Designing a nanobody against a Campylobacterota beta-lactamase

How can a nanobody cover exposed aromatic and aliphatic side chains while satisfying the acidic groups among them? That is the problem posed by this mostly helical site on a beta-lactamase from Campylobacterota. Every complex described here is modeled, and every binding outcome is predicted rather than measured.

The target, possibly a single domain of the protein: MIQKAVDMFEKDRYEEALPIFKQLAKDGNAEAMYYLGMMYYEGWGVEKDEKAAVEWWKKANRRGSLDAKYMLQIICATSSVFARE

The starting nanobody: EVQLVESGGGVVQPGGSLRLSCAASGFSLKVFIMYWYRQAAGIERELIASIFPTGIILYVDSVKGRFTISRDNSENTMYLQMNSLRAEDTGLYYCAKLISSSDGGGSDDLIDLLVWGQGTLVTVSS

Predicted structure:
Amino acid sequence: MIQKAVDMFEKDRYEEALPIFKQLAKDGNAEAMYYLGMMYYEGWGVEKDEKAAVEWWKKANRRGSLDAKYMLQIICATSSVFARE
Amino acid sequence: EVQLVESGGGVVQPGGSLRLSCAASGFSLKVFIMYWYRQAAGIERELIASIFPTGIILYVDSVKGRFTISRDNSENTMYLQMNSLRAEDTGLYYCAKLISSSDGGGSDDLIDLLVWGQGTLVTVSS
Repeated sequence: MIQKAVDMFEKDRYEEALPIFKQLAKDGNAEAMYYLGMMYYEGWGVEKDEKAAVEWWKKANRRGSLDAKYMLQIICATSSVFARE
Repeated sequence: EVQLVESGGGVVQPGGSLRLSCAASGFSLKVFIMYWYRQAAGIERELIASIFPTGIILYVDSVKGRFTISRDNSENTMYLQMNSLRAEDTGLYYCAKLISSSDGGGSDDLIDLLVWGQGTLVTVSS
């Protein structure tokens, strides 16, 4: 259940929350995919990796995450990653 | 369960200040895009400010320079500092967050895709 991972995450227990979010994402949970995107973007519980963050947000967006959609739009406007053809 | 609870509204004179709070539960506030809306009597709710997890903040022109949005991640709370208040700022103020996953519903309007608090009333006496 995602609430358990969110509760850990809110207490900065990122390394404990990470495997739970990964399993939920594997099961198709778009919100978990979105959290993983944020974790890679900020480096919370993992080494910061903007490309991995974008890939997780693309997956979340395909599953209906509106936050992922808008994050991709704002990142595109401010990052050369999307400016390359 | 996602919940948003606004507080800090009240009665102030023109030129006065208020700070509104939005206490969040069921999600980590620092992770998601957050919004402030307001609604005057007889008018539809209007977006006044948004904050992205990246730190990007957008304000509508009518509040720029007077209102400041911020977060306290340790309290899972968002704030709206309102300065130089005017009579036209009177209304019910809401914080809001996007629904976790769109299930359709046939609307492209942001206002239809949000989870809302109950609102906090701000009255600026003329």

Numbering is sequential along each chain, not by an antibody scheme. Each mutant is made from and compared with the baseline, the best binder so far.

The first mutant combines K30R and L58Q. Binder Lys30, in CDR1, touches target Phe9 and Trp44, salt-bridges Asp12 and hydrogen-bonds Tyr14; binder Leu58, in CDR2, has no steady contact. Is predicted binding lower or higher? Neither; it is essentially the same. Arginine adds a hydrogen bond to the Phe9 backbone and glutamine grazes target Ile74, without evident benefit.

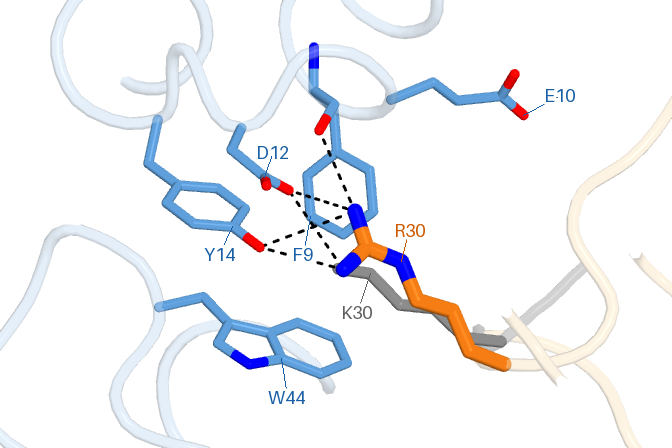
K30R beside target Phe9, Asp12 and Tyr14, with the old side chain gray, the new one orange and target residues blue. Here and below, any dashes link polar atoms that lie close in one sampled model; a bond that most other predictions lack is treated as absent in the text.

K30R alone replaces the same salt-bridging lysine. True or false: this is predicted to favor binding. False; modeled binding is about the same. Arginine makes the same contacts as before, so L58Q probably masks no gain. The starting design remains the baseline.

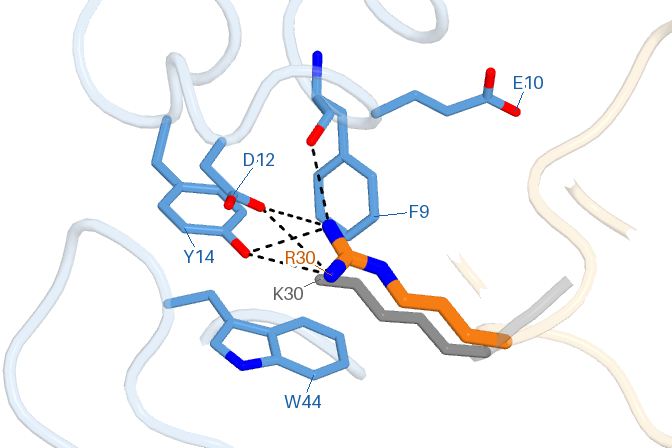
K30R with target Phe9, Asp12, Tyr14 and Trp44.

F52Y adds a hydroxyl to a CDR2 ring lying against target Tyr70 and Ile74. Is it likely to hurt the interaction? No, it is predicted to help, and it joins the baseline. Tyrosine keeps only Ile74, while binder Ile33 gains target Met71 and loses its backbone hydrogen bond to target Asp67. These contacts do not clearly explain the gain.

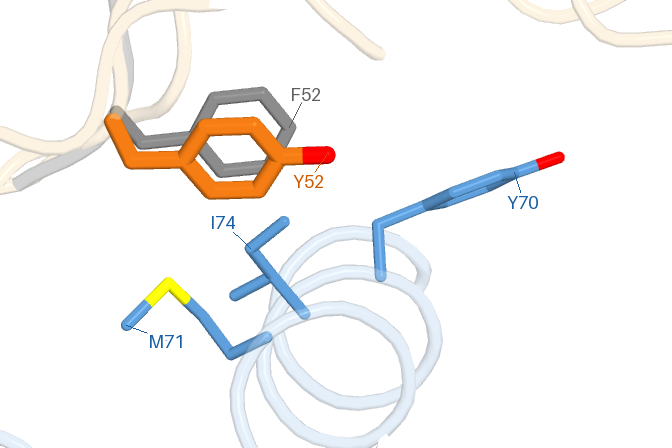
F52Y with target Tyr70, Met71 and Ile74.

In this baseline, binder Lys30 touches target Phe9 and pairs with Asp12. Is predicted binding preserved, improved or reduced following K30R? Improved, and the mutation is kept. Arginine adds hydrogen bonds to target Tyr14 and the Phe9 backbone, and binder Ile33 regains its bond. Arginine may help now because it restores a Tyr14 contact that lysine has lost.

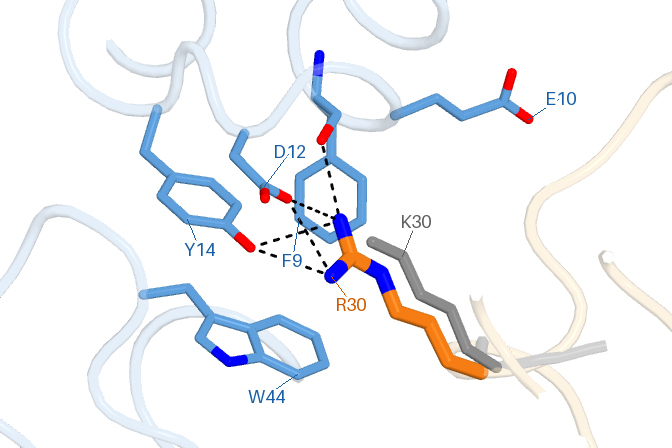
K30R with target Phe9, Glu10, Asp12 and Tyr14.

F27E replaces a CDR1 phenylalanine that makes no consistent target contact. Is modeled binding lower or higher? Lower. Glutamate finds no partner either, and binder Ile33 loses its bond to target Asp67. The phenylalanine may support the loop's shape, or nearby target acids may repel the new charge.

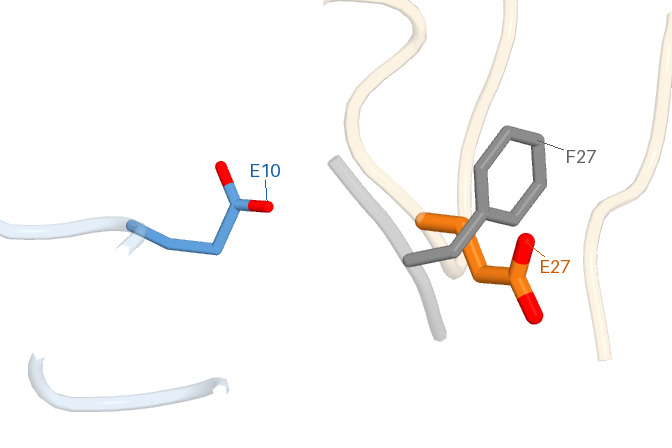
F27E with target Glu10.

L58W and S100G come together. Binder Leu58 now rests on target Ile74, while binder Ser100, in CDR3, skims target Gly64, Ser65 and Leu66. True or false: the pair is expected to favor binding. False; it is predicted to disfavor it. Tryptophan loses Ile74 and glycine still only skims, which suggests a poor fit at 58, though added loop flexibility could also contribute.

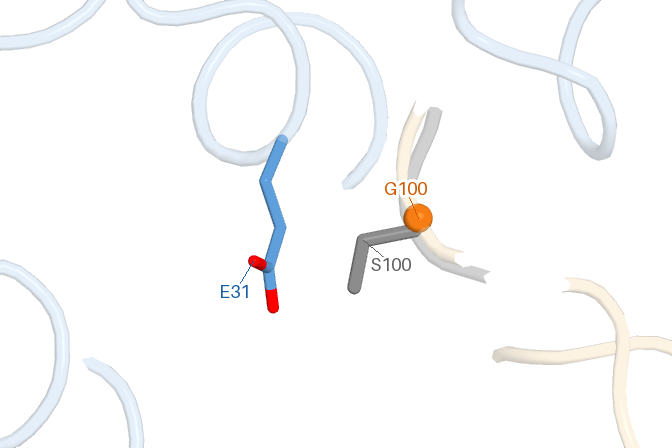
S100G with target Glu31.

Binder Ile56, in CDR2, touches target Ile74; binder Ser102, in CDR3, touches target Leu66 and hydrogen-bonds Gly64 backbone to backbone. Are I56P and S102M together likely to hurt the interaction? Yes, that is the prediction. Proline keeps Ile74, but methionine only brushes target Arg63 and Gly64. The loosened CDR3 may be responsible, though neither mutation is isolated.

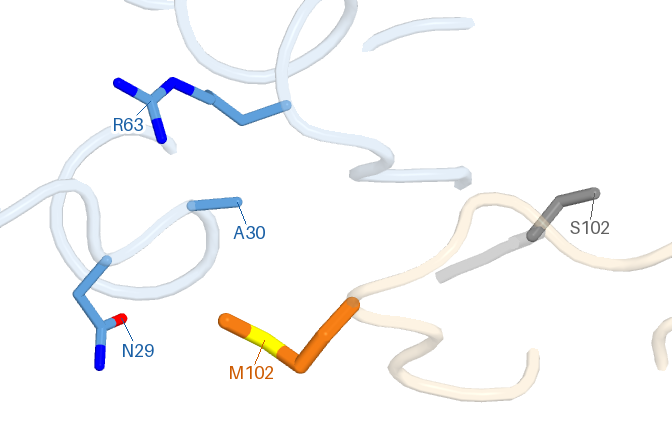
S102M with target Asn29, Ala30 and Arg63, the old binder laid onto the new pose.

V31Y accompanies Y52M. Binder Val31, in CDR1, nestles among target Phe9, Tyr34 and Tyr35, and binder Tyr52 meets target Ile74. Is computed binding preserved, improved or reduced? Greatly reduced. The new tyrosine reaches target Glu10 and Met38 but stops packing against Tyr34, methionine adds target Met71, and neighboring binder residues lose contacts. Crowding at 31 is plausible, but Y52M may share the blame.

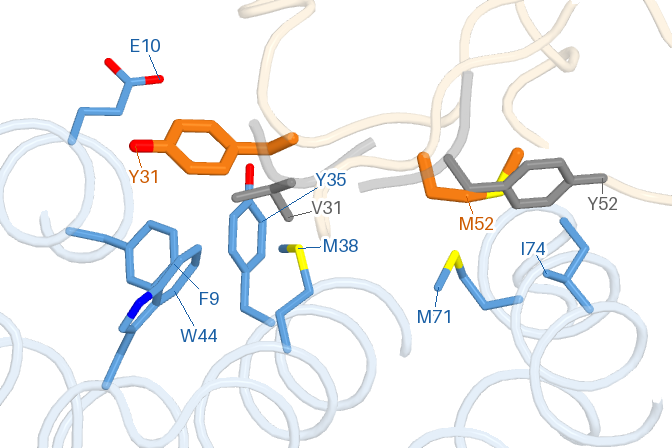
V31Y and Y52M with target Phe9, Tyr35, Met38, Met71 and Ile74.

I33T alters the CDR1 residue that lies against target Tyr70 and Met71 and bonds through its backbone to Asp67. Is predicted binding lower or higher? Much lower. Threonine keeps only a glancing contact with Asp67. It is probably too small and polar for this hydrophobic patch.

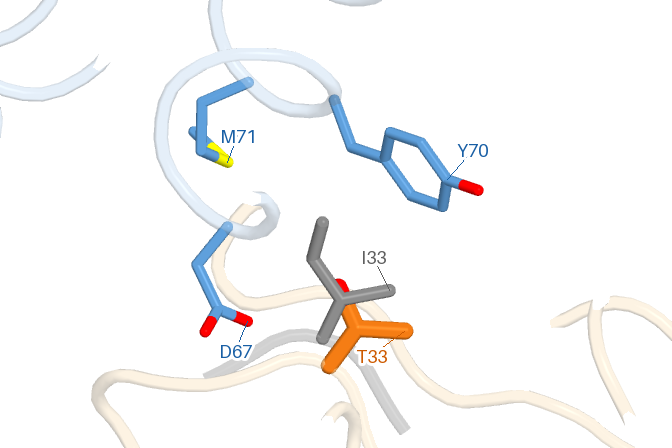
I33T with target Asp67, Tyr70 and Met71.

Binder Leu98, in CDR3, sits against target Leu66, Asp67 and Tyr70. True or false: L98P is predicted to favor binding. False; modeled binding falls sharply. Proline retains only Tyr70, and binder Ile33 loses its backbone bond. Lost nonpolar coverage and a constrained backbone are both likely costs.

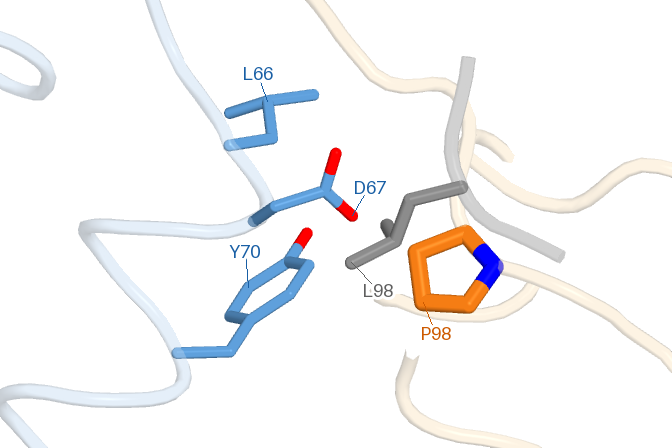
L98P with target Leu66, Asp67 and Tyr70.

S100V and S101Y enlarge two CDR3 serines that lightly brush the target around Gly64 and Leu66. Are they likely to hurt the interaction? Yes, weaker binding is predicted. Valine now meets target Glu31, and tyrosine meets target Arg63 and Gly64. Covering charged groups without pairing them may cost more than the packing returns.

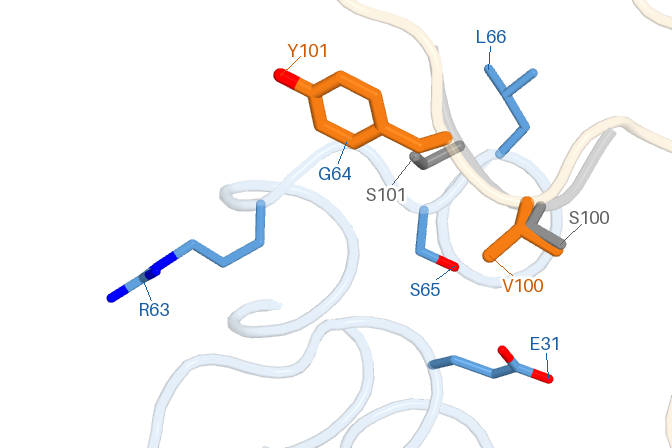
S100V and S101Y with target Glu31, Arg63, Gly64 and Leu66.

Y52T removes the ring that contacts target Ile74. Is expected binding preserved, improved or reduced? Preserved, leaving the baseline unchanged. Threonine touches target Met71 and Ile74, and binder Ile33 also reaches Ile74, so the packing seems to adjust without a ring.

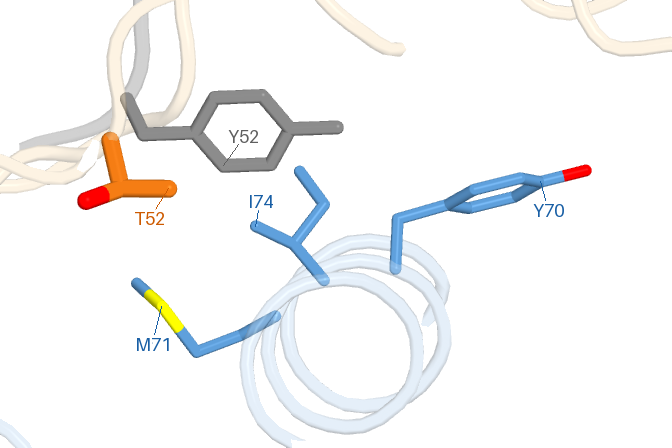
Y52T with target Tyr70, Met71 and Ile74.

Binder Ser28, in CDR1, hydrogen-bonds target Glu10, and binder Leu110, in CDR3, leans on target Tyr70. Is predicted binding lower or higher after S28R with L110M? Higher, and both enter the baseline. Arginine lies against Glu10, while methionine hardly reaches Tyr70. Charge attraction may help, although no salt bridge appears and neither mutation is tested alone.

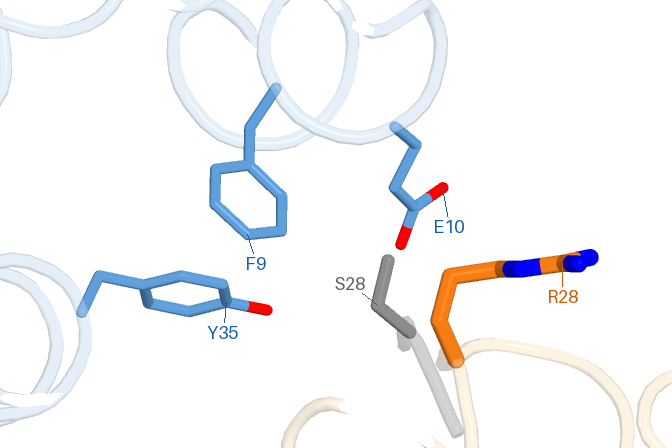
S28R with target Phe9, Glu10 and Tyr35.

Y52F takes the hydroxyl back off the ring touching target Ile74. True or false: this is expected to favor binding. False; predicted binding hardly changes, and tyrosine stays. Phenylalanine adds contacts with target Tyr70 and Met71. Tyrosine's earlier advantage apparently depends on the surrounding sequence.

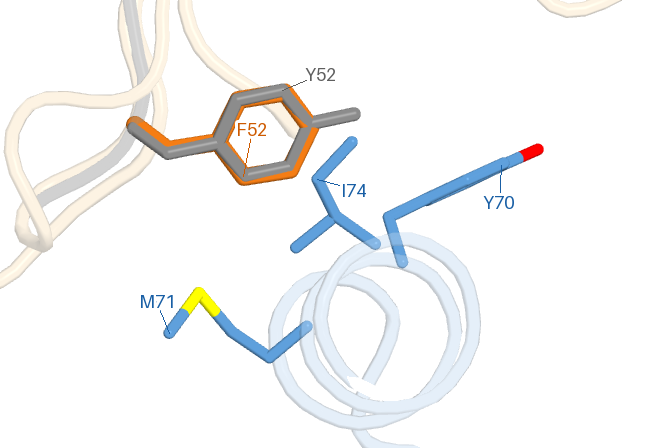
Y52F with target Tyr70, Met71 and Ile74.

Binder Phe27 now just grazes target Glu10. Is F27W likely to hurt the interaction? Yes, it is predicted to. Tryptophan gains nothing, binder Arg30 loses its packing against target Phe9, and binder Ile33 loses its backbone bond. Since glutamate also fares worse here, phenylalanine may best fit the loop's own structure.

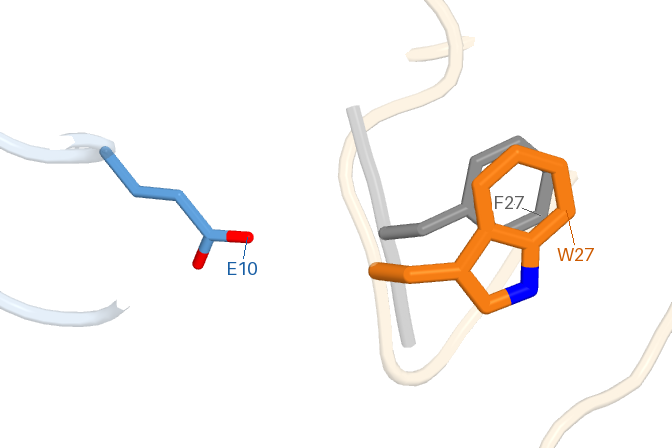
F27W with target Glu10.

Y52R puts a positive charge in place of the ring resting on target Ile74. Is modeled binding preserved, improved or reduced? Greatly reduced. Arginine still touches Ile74, but binder Arg30, Ile33 and Ile56 all lose contacts. A patch that accepts phenylalanine, tyrosine and threonine probably cannot accommodate a long, charged side chain.

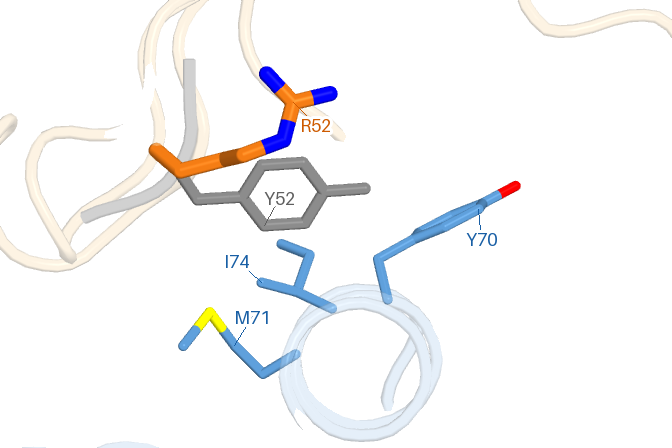
Y52R with target Tyr70, Met71 and Ile74.

S102H changes the serine that touches target Leu66 and bonds to the Gly64 backbone. Is computed binding lower or higher? Neither, so serine stays. Histidine keeps both interactions, which fits a hydrogen bond that needs no side-chain hydroxyl.

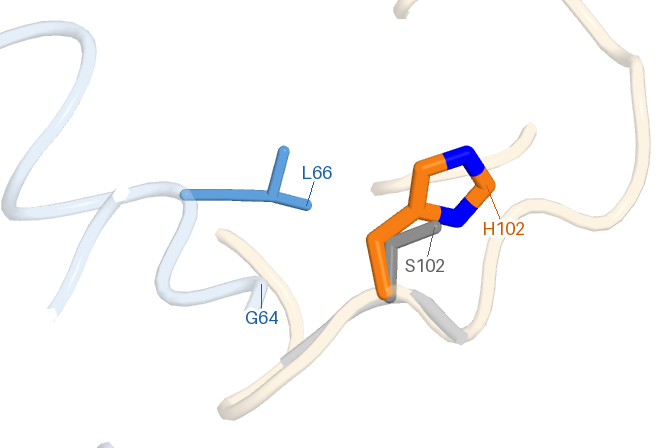
S102H with target Gly64 and Leu66.

R28S and S102P replace the arginine beside target Glu10 and the serine beside target Gly64 and Leu66. True or false: together they are predicted to favor binding. False; they are predicted to weaken it. The restored serine hydrogen-bonds Glu10, but proline, which lacks a backbone NH, loses Gly64 and Leu66 and only grazes target Arg63. Either mutation could contribute.

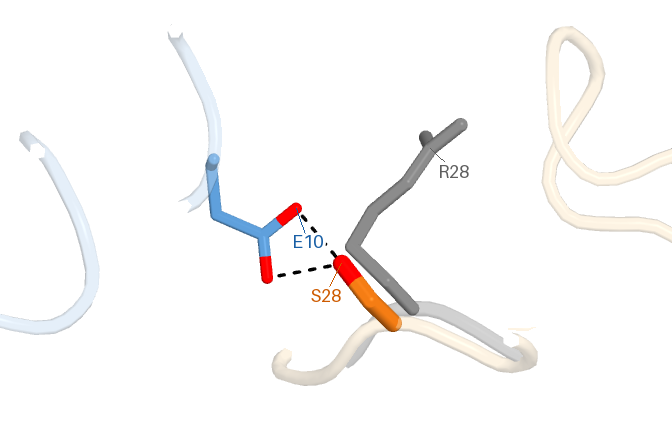
R28S with target Glu10.

The best design overall carries S28R, K30R, F52Y and L110M. It is predicted to bind far better than the start, and its interface is modeled with confidence.

Its sequence: EVQLVESGGGVVQPGGSLRLSCAASGFRLRVFIMYWYRQAAGIERELIASIYPTGIILYVDSVKGRFTISRDNSENTMYLQMNSLRAEDTGLYYCAKLISSSDGGGSDDMIDLLVWGQGTLVTVSS

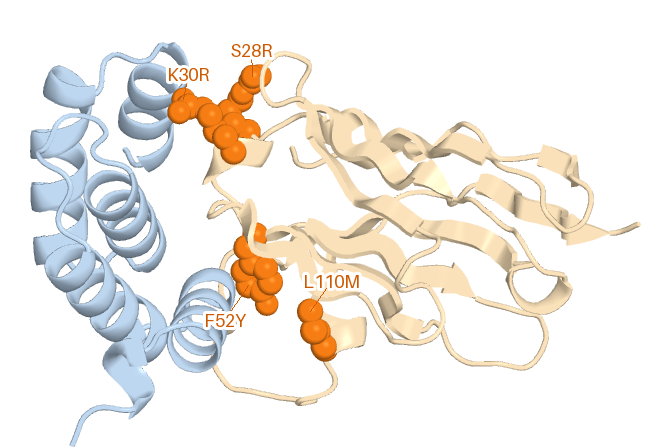
The final complex, with the target pale blue, the binder pale orange and side chains that differ from the start as orange spheres.

What does this target want from a binder? The predictions favor a largely nonpolar center: binder Val31 and Phe32 against target Tyr34 and Tyr35, binder Ile33 against target Tyr70 and Met71, and binder Leu98 against target Leu66 and Tyr70. Around target Ile74, they favor an uncharged residue at binder position 52, alongside binder Ile56 and Leu58. Near target Glu10 and Asp12, they lean toward arginines at binder positions 28 and 30, though the first is never isolated and the second depends on context. At binder position 102, serine or histidine keeps the backbone paired with target Gly64.

The predictions disfavor threonine at binder position 33, proline at 98, arginine at 52, and glutamate or tryptophan at 27, even though that position scarcely meets the target. Paired mutations also cast doubt on extra bulk at 31, 58, 100 and 101, and on proline at 56 or 102.